An antibody Fv modelled against a Pseudomonas DUF7683 domain-containing protein

The target, a DUF7683 domain-containing protein from Pseudomonas: MTYEVYGIPANSDLAVFETDLPSTVNTETLASIMGWESEEDAFLDYRLTPEQISDIEHLATIELPKELALYLSCHA

The starting Fv, numbered sequentially along each chain: VH: QVQLVQSGAEVKKPGASVKVSCKAFGYTFTDSTIHWVRQAPGQGLEWVGWINPRSGVAKYAQKFQGRVTMTRDTSISTAYMELSRLRSDDTAVYYCARSIFRFSPIGLDVWGQGTMVTVSS VL: DIQMTQSPSSVSASVGDRVTIACRASQDIYENLNWYQQRPGKAPQLLIYAADNLQSGVPSRFSGSGSGTDFTLTINSLQPEDFATYYCQQSFGATSTFGGGTKLEIK

A model of the two together, with the target as the first chain:
């Protein structure tokens, strides 16, 4: 399971930012951040809250463009 | 051009099962989540669950857990919802709908025409 | 489950009126709130996603606002085709809930 973050500007349906997260960001670490109750929850995309963005930035040692609507996605 | 086309109306007796199909056209079926939503006559919308068509993984509203199964066949771009142990209060129009962004639950931008399921003795 | 309370349950209005419809969540859902229009005998249609983003093809007289627990759909200058039922939907987390609906009727 690999994860990415993508960003969509207001009033748009097109991502203008995408980044793959490192393997240290995985289902186990994300479950706490996202409040997932079961493994199925990983198979949906999620709009990230400000706190979740901050947690992912620290975990992945990256900076995310906060002017965009940011989504966490699981992909194979 | 993008559309979801559902199977025809069903009449069932209490205790039976029903399987509704939802075929996708005009987009890549495995790129968007499919949600199922029902509406009893004269009532509001009720979320049943979603399926990720790429993985086949599904999640259901607590009310339907244990009675609903969502599946798909990617070779024919078709999602299915099966509801078992039917009761008269399962009488509703059942809709499939896709998510606006990939697998996001944010906004359901394309809806099927609905499938009427009637449960009566 | 996150409860969604929608008000009013019905409203009578005239063509040209400004109408507001409210939706309240039982917990903070941030901006994860969508609005749908359903005309009689038809499937719902997406109007607004993520609280205030207008869906492509939806007239600009529709707007959404709010965050957290309190959300509003506004229709400026009501048109004959706007007489329908309106639903909010929360999409926070892995499950979803619809509000009870608001029927908008011609006065």
């Amino acid at each position: 399971m690999t994860y990415e973050v993508y960003g969509i500007p207001a009033n748009s349906d097109l991502a203008v930012f995408e980044t793959d997260l490192p393997s240290t960001v995985n289902t186990e670490t994300l479950a706490s951040i996202m409040g997932w109750e079961s493994e199925e929850d990983a198979f949906l995309d999620y709009r990230l809250t400000p706190e979740q963005i901050s947690d992912i930035e620290h975990l992945a040692t990256i900076e995310l463009p906060k002017e965009l609507a940011l989504y966490l996605s699981c992909h194979a | 051009q993008v559309q979801l086309v559902q199977s025809g109306a069903e009449v069932k007796k209490p205790g039976a099962s029903v399987k509704v199909s939802c075929k996708a056209f005009g987009y890549t079926f495995t790129d968007s989540t499919i949600h199922w939503v029902r509406q009893a006559p004269g009532q509001g919308l009720e979320w049943v669950g979603w399926i990720n068509p790429r993985s086949g993984v599904a999640k259901y509203a607590q009310k339907f857990q244990g009675r609903v199964t969502m599946t798909r066949d990617t070779s024919i771009s078709t999602a299915y919802m099966e509801l078992s142990r039917l009761r008269s209060d399962d009488t509703a129009v059942y809709y499939c709908a896709r998510s606006i962004f990939r697998f996001s639950p944010i906004g359901l931008d394309v809806w099927g025409q609905g499938t009427m399921v009637t449960v009566s003795s | 489950d996150i409860q969604m309370t929608q008000s009013p349950s019905s409203v009578s209005a005239s063509v040209g009126d400004r109408v507001t419809i409210a939706c309240r969540a039982s917990q903070d859902i941030y901006e994860n709130l969508n609005w749908y229009q359903q005309r009689p005998g038809k499937a719902p249609q997406l109007l607004i996603y993520a609280a205030d983003n207008l869906q492509s093809g939806v007239p600009s007289r529709f707007s959404g606002s709010g965050s957290g627990t309190d959300f509003t759909l506004t229709i400026n200058s009501l048109q004959p085709e706007d007489f329908a039922t309106y639903y909010c939907q929360q999409s926070f987390g892995a499950t979803s809930t619809f509000g009870g609906g608001t029927k908008l009727e011609i006065k």

In the starting model, heavy-chain CDR-H2 covered target Phe43 and Leu44, beside the acidic Glu40 and Asp41. CDR-H3 reached the target strands carrying Glu4, Tyr6, Ile8 and Tyr71, while the light chain met the target loops around Asn11 and Arg47. Binding was never measured, and every structure and outcome here came from prediction.

The first trial, heavy-chain F101L, left predicted affinity essentially as it was. In this CDR-H3 position, leucine lay against target Ile8, Asp13 and Tyr71 just as phenylalanine had, suggesting that the aromatic ring was dispensable. The starting design remained the parent sequence.

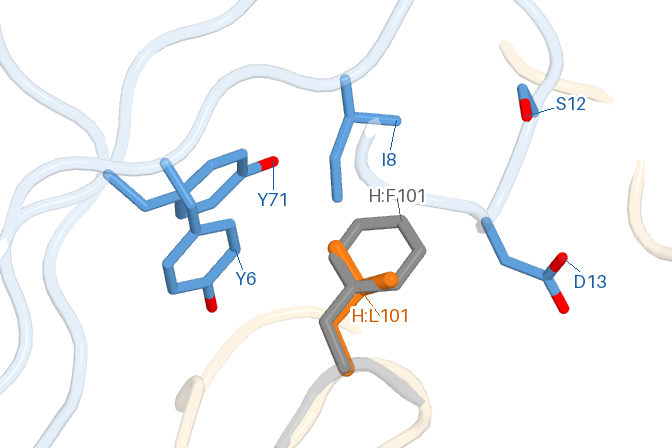
Heavy-chain F101L, with the old side chain in gray, the new one in orange, and target Tyr6, Ile8, Ser12, Asp13 and Tyr71 in blue. Only one of the repeated predictions is pictured each time, with dashes for its possible hydrogen bonds; only those that persist from model to model count as bonds in the text.

With light-chain E31D and A94P in place, the second trial's Fv was predicted to bind worse than the parent sequence, and the pair was dropped. In CDR-L1, Asp31 kept the salt bridge to target Arg47 but lost the packing that the longer glutamate had supplied. In CDR-L3, Pro94 touched target Asp41 and Tyr46 as alanine had. This trial alone could not apportion the loss.

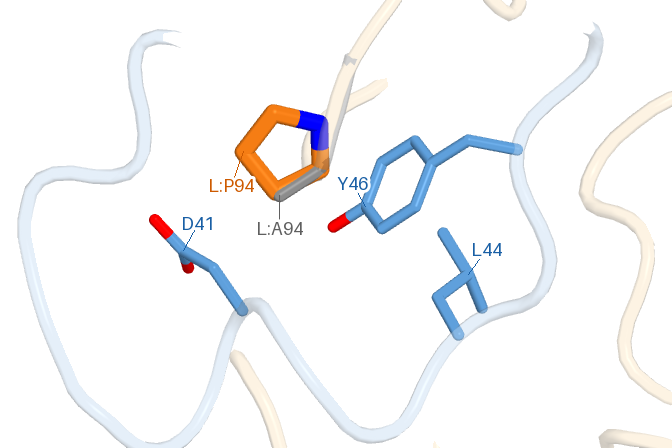
Light-chain A94P with target Asp41, Leu44 and Tyr46.

The third trial, heavy-chain F101Y with light-chain A94L, left the Fv binding far less tightly in the prediction. No reliable pose emerged, so there were no new contacts to inspect. Both replacements enlarged side chains already against the target, making crowding a possible cause, and neither was kept.

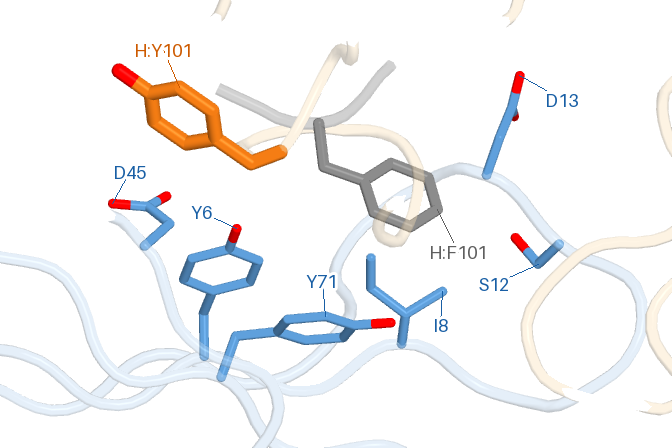
Heavy-chain F101Y with target residues including Ile8, Asp13 and Tyr71.

Once light-chain A94F was made in the fourth trial, the modelled grip was far looser than that of the parent sequence, which stood. The ring still met target Asp41 and Tyr46, but heavy-chain Lys59 lost its packing against target Asp41, as did light-chain Glu31 against target Arg47. The extra bulk probably pushed neighbouring contacts apart.

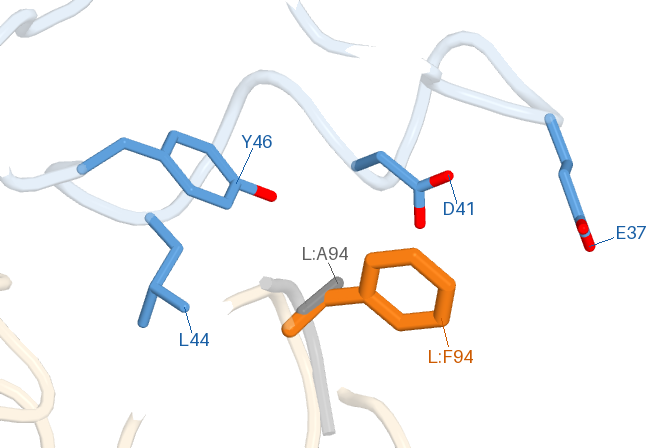
Light-chain A94F with target Glu37, Asp41, Leu44 and Tyr46.

The fifth trial, light-chain A94P alone, improved predicted affinity and gave a new parent sequence. Proline had the same target partners as alanine, Asp41 and Tyr46, so the contacts did not explain the gain. Its compact ring may have steadied the loop by restricting the backbone. The result also pointed to light-chain E31D as the liability in the second trial.

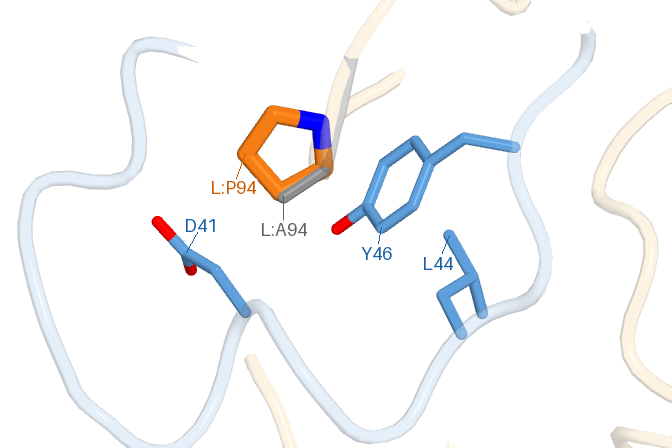
Light-chain A94P beside target Asp41, Leu44 and Tyr46.

With light-chain E31D and N53I in place, the sixth trial's Fv was expected to bind worse, and was set aside. Light-chain Asp31 again held target Arg47 by a salt bridge without packing. In CDR-L2, isoleucine could not reproduce asparagine's hydrogen bond to the target Asn11 backbone. Hydrogen bonds from light-chain Tyr49 to target Ser12 and from light-chain Leu54 to target Asn11 also disappeared. Both replacements could have contributed.

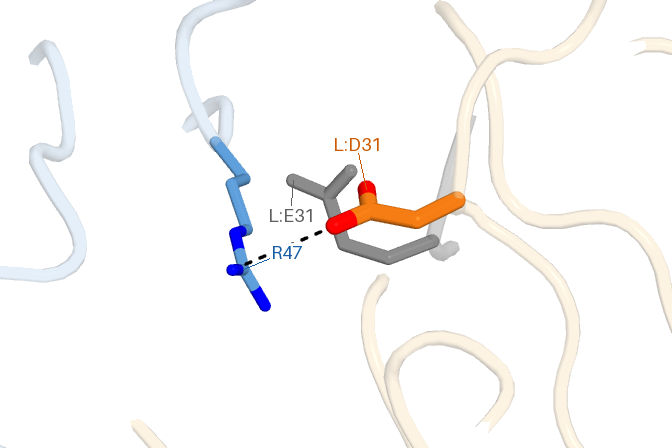
Light-chain E31D with target Arg47.

The seventh trial, heavy-chain W50D, left predicted binding far weaker and was rejected. This CDR-H2 tryptophan had rested on target Phe43 and Leu44, and the variant could not be placed with confidence. A small, charged aspartate was presumably a poor cover for that hydrophobic patch.

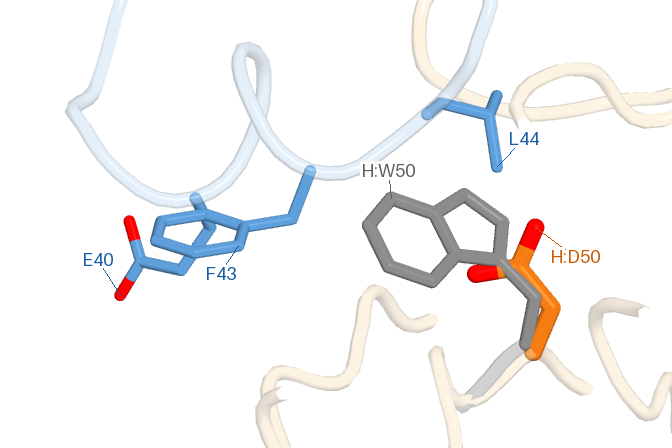
Heavy-chain W50D laid onto the earlier design's pose, with target Glu40, Phe43 and Leu44.

Once heavy-chain S55F and F101R were made in the eighth trial, the modelled grip tightened, and both entered the parent sequence. In CDR-H2, Ser55 had touched only target Phe43, whereas the larger phenylalanine also reached Cys74, His75 and Ala76 at the target's C-terminal end. Heavy-chain Arg101 traded the old packing on target Ile8, Asp13 and Tyr71 for a hydrogen bond to target Ser73.

CDR-H3 appeared to resettle: its Arg102 gained hydrogen bonds to target Tyr6 and Ala15, while its Phe103 let go of target Leu44 and Asp45. Heavy-chain Lys59 also gained packing against target Glu40. Neither replacement was tested alone, so the credit belonged to the pair.

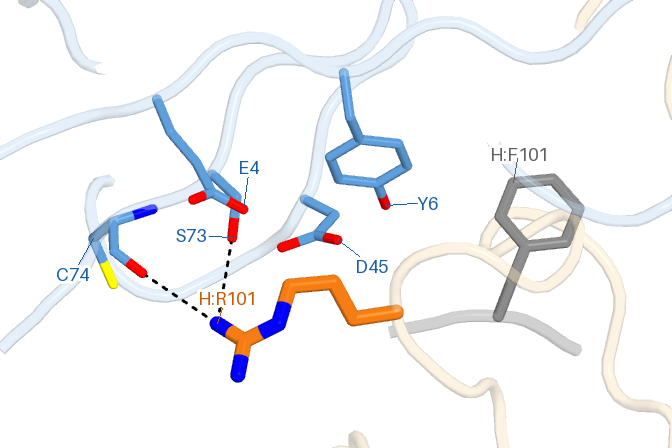
Heavy-chain F101R, with the old binder laid onto the new pose, beside target Glu4, Tyr6, Asp45, Ser73 and Cys74.

The ninth trial, heavy-chain R102H, left computed affinity about the same and was not adopted. Arginine's salt bridges to target Glu4 and Glu18 gave way to a hydrogen bond to Glu4, while histidine preserved the packing on target Tyr6 and Ala15 and the backbone bond to Ala15. New contacts from heavy-chain Ser104 to target Asp13 and from heavy-chain Pro105 to target Ile8 may have compensated.

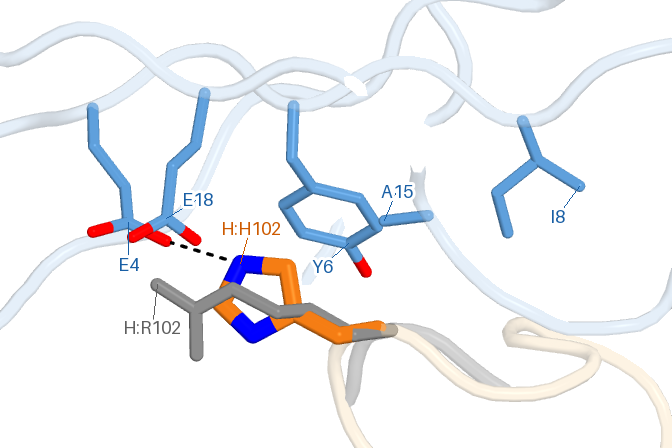
Heavy-chain R102H with target Glu4, Tyr6, Ile8, Ala15 and Glu18.

With heavy-chain N52L and light-chain G93F in place, the tenth trial's Fv was predicted to bind far worse, lacked a trustworthy pose and was discarded. Heavy-chain Asn52 had lain against target Phe43 and hydrogen-bonded to its backbone, a bond no leucine side chain could make. Light-chain Gly93 had only grazed target Leu44 and Tyr46, but may have had no room for a ring. Either replacement could have been responsible.

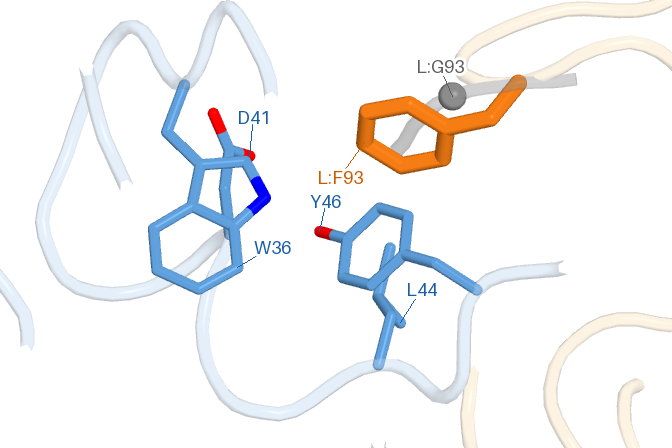
Light-chain G93F with target Trp36, Asp41, Leu44 and Tyr46.

The eleventh trial, heavy-chain R102E with P105V, left the Fv binding less tightly in the model, so the parent sequence stayed. Glutamate lost arginine's salt bridges and hydrogen bonds and merely brushed target Ala15, plausibly repelled by target Glu4 and Glu18. Valine held no consistent contact where proline had met target Tyr6 and Tyr71, and heavy-chain Phe55 lost target Cys74. The two effects could not be separated.

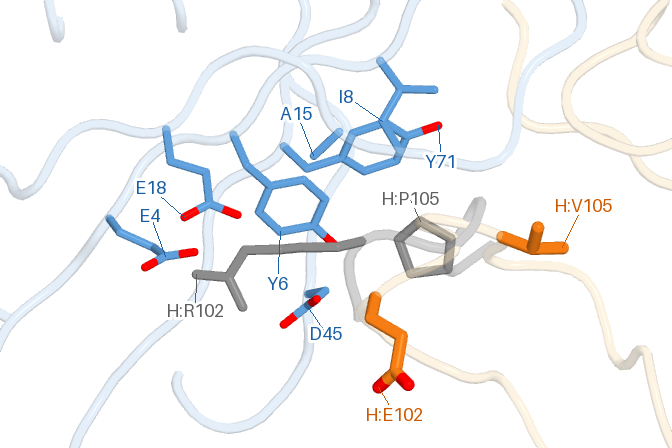
Heavy-chain R102E and P105V with target residues including Glu4, Tyr6, Ala15, Glu18 and Tyr71.

Once light-chain F92S was made in the twelfth trial, the predicted grip roughly matched that of the parent sequence, which was retained. Phenylalanine had scarcely reached target Thr49, and serine scarcely reached target Tyr46, although heavy-chain Pro105 picked up target Ile8. This CDR-L3 side chain seemed to contribute little.

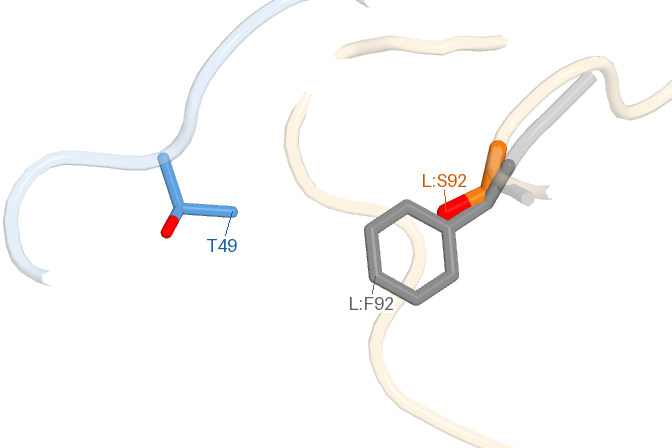
Light-chain F92S with target Thr49.

The thirteenth trial, heavy-chain R102V, weakened predicted affinity and was not kept. Valine only skimmed target Asp13, Leu14 and Ala15, abandoning arginine's hold on target Glu4, Tyr6 and Glu18. Heavy-chain Phe55 and Arg101 also lost target Cys74 and Ser73, respectively. Given the tolerance for histidine, the position seemed to need a side chain able to donate a hydrogen bond to target Glu4 while covering target Tyr6.

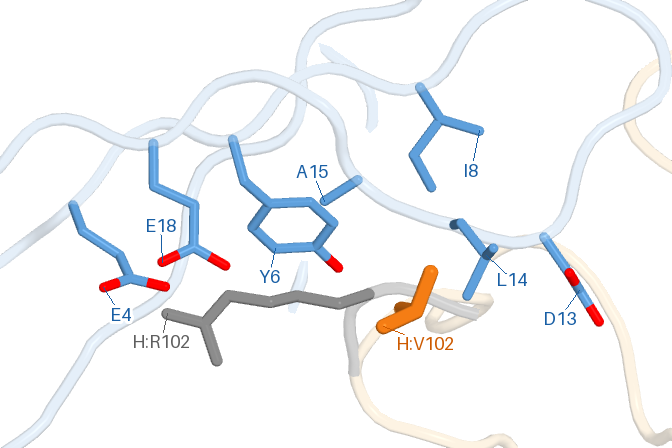
Heavy-chain R102V with target residues including Glu4, Tyr6, Asp13, Leu14, Ala15 and Glu18.

With heavy-chain R54E and light-chain S91A in place, the fourteenth trial's Fv was expected to bind better and became the parent sequence. In CDR-H2, Arg54 had made no lasting contact, whereas glutamate hydrogen-bonded to the backbone of target Ala76. Light-chain position 91 had no steady target partner before or after, though an indirect contribution remained possible. New packing joined heavy-chain Phe55 to target Met1, heavy-chain Pro105 to target Ile8, and light-chain Asn32 to target Arg47. These gains apparently outweighed the hydrogen bonds lost from heavy-chain Lys59 and Arg101 to target Ser38 and Ser73.

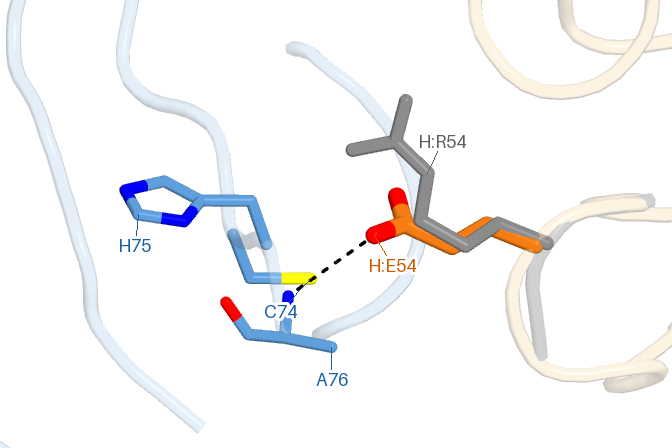
Heavy-chain R54E with target Cys74, His75 and Ala76.

The fifteenth trial, light-chain P94E, left modelled binding far weaker, with no dependable pose, and proline was retained. It had sat against target Asp41, so glutamate probably brought like charges together, besides adding length and freeing the backbone.

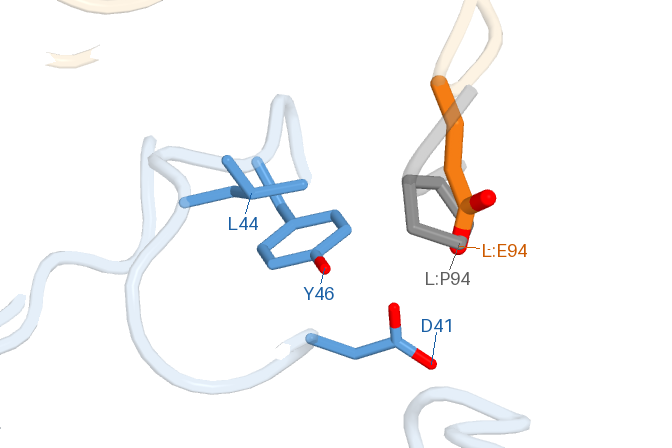
Light-chain P94E with target Asp41, Leu44 and Tyr46.

The best design overall came from the fourteenth trial: VH: QVQLVQSGAEVKKPGASVKVSCKAFGYTFTDSTIHWVRQAPGQGLEWVGWINPEFGVAKYAQKFQGRVTMTRDTSISTAYMELSRLRSDDTAVYYCARSIRRFSPIGLDVWGQGTMVTVSS VL: DIQMTQSPSSVSASVGDRVTIACRASQDIYENLNWYQQRPGKAPQLLIYAADNLQSGVPSRFSGSGSGTDFTLTINSLQPEDFATYYCQQAFGPTSTFGGGTKLEIK

It carried heavy-chain R54E, S55F and F101R with light-chain S91A and A94P. Its interface was confidently modelled, and it was predicted to bind far better than the starting Fv.

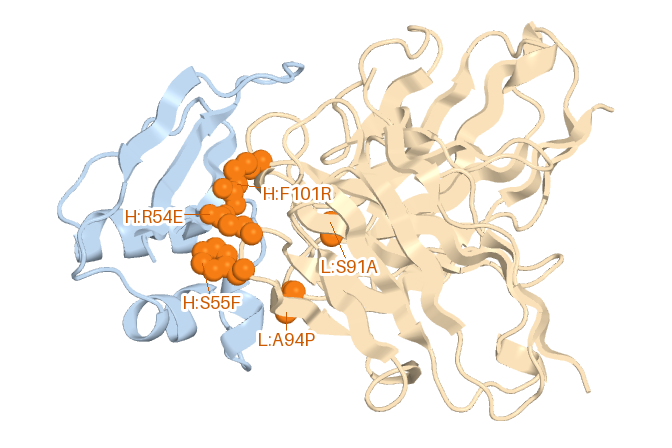
The final complex, with the target in pale blue, the binder in pale orange and the side chains that differ from the start as orange spheres.

Taken together, the predictions favored aromatic cover over target Phe43, extending to Leu44 and the target's C-terminal end, from heavy-chain Trp50 and Phe55. Heavy-chain Asn52 and Glu54 added hydrogen bonds to the target backbone, and heavy-chain Lys59 paired with target Glu40 and Asp41. Against the target strands, they favored arginine or histidine at heavy-chain 102, with heavy-chain Arg101 and Pro105 also lying on target Tyr6. In the light chain, they favored a glutamate at 31 long enough to pack along target Arg47, a hydrogen-bonding asparagine at 53 and a compact proline at 94. They disfavored aspartate at heavy-chain 50, valine and probably acidic residues at heavy-chain 102, and bulk or negative charge at light-chain 94. On the weaker evidence of paired replacements, they also argued against hydrophobic substitutes for heavy-chain Asn52 and light-chain Asn53.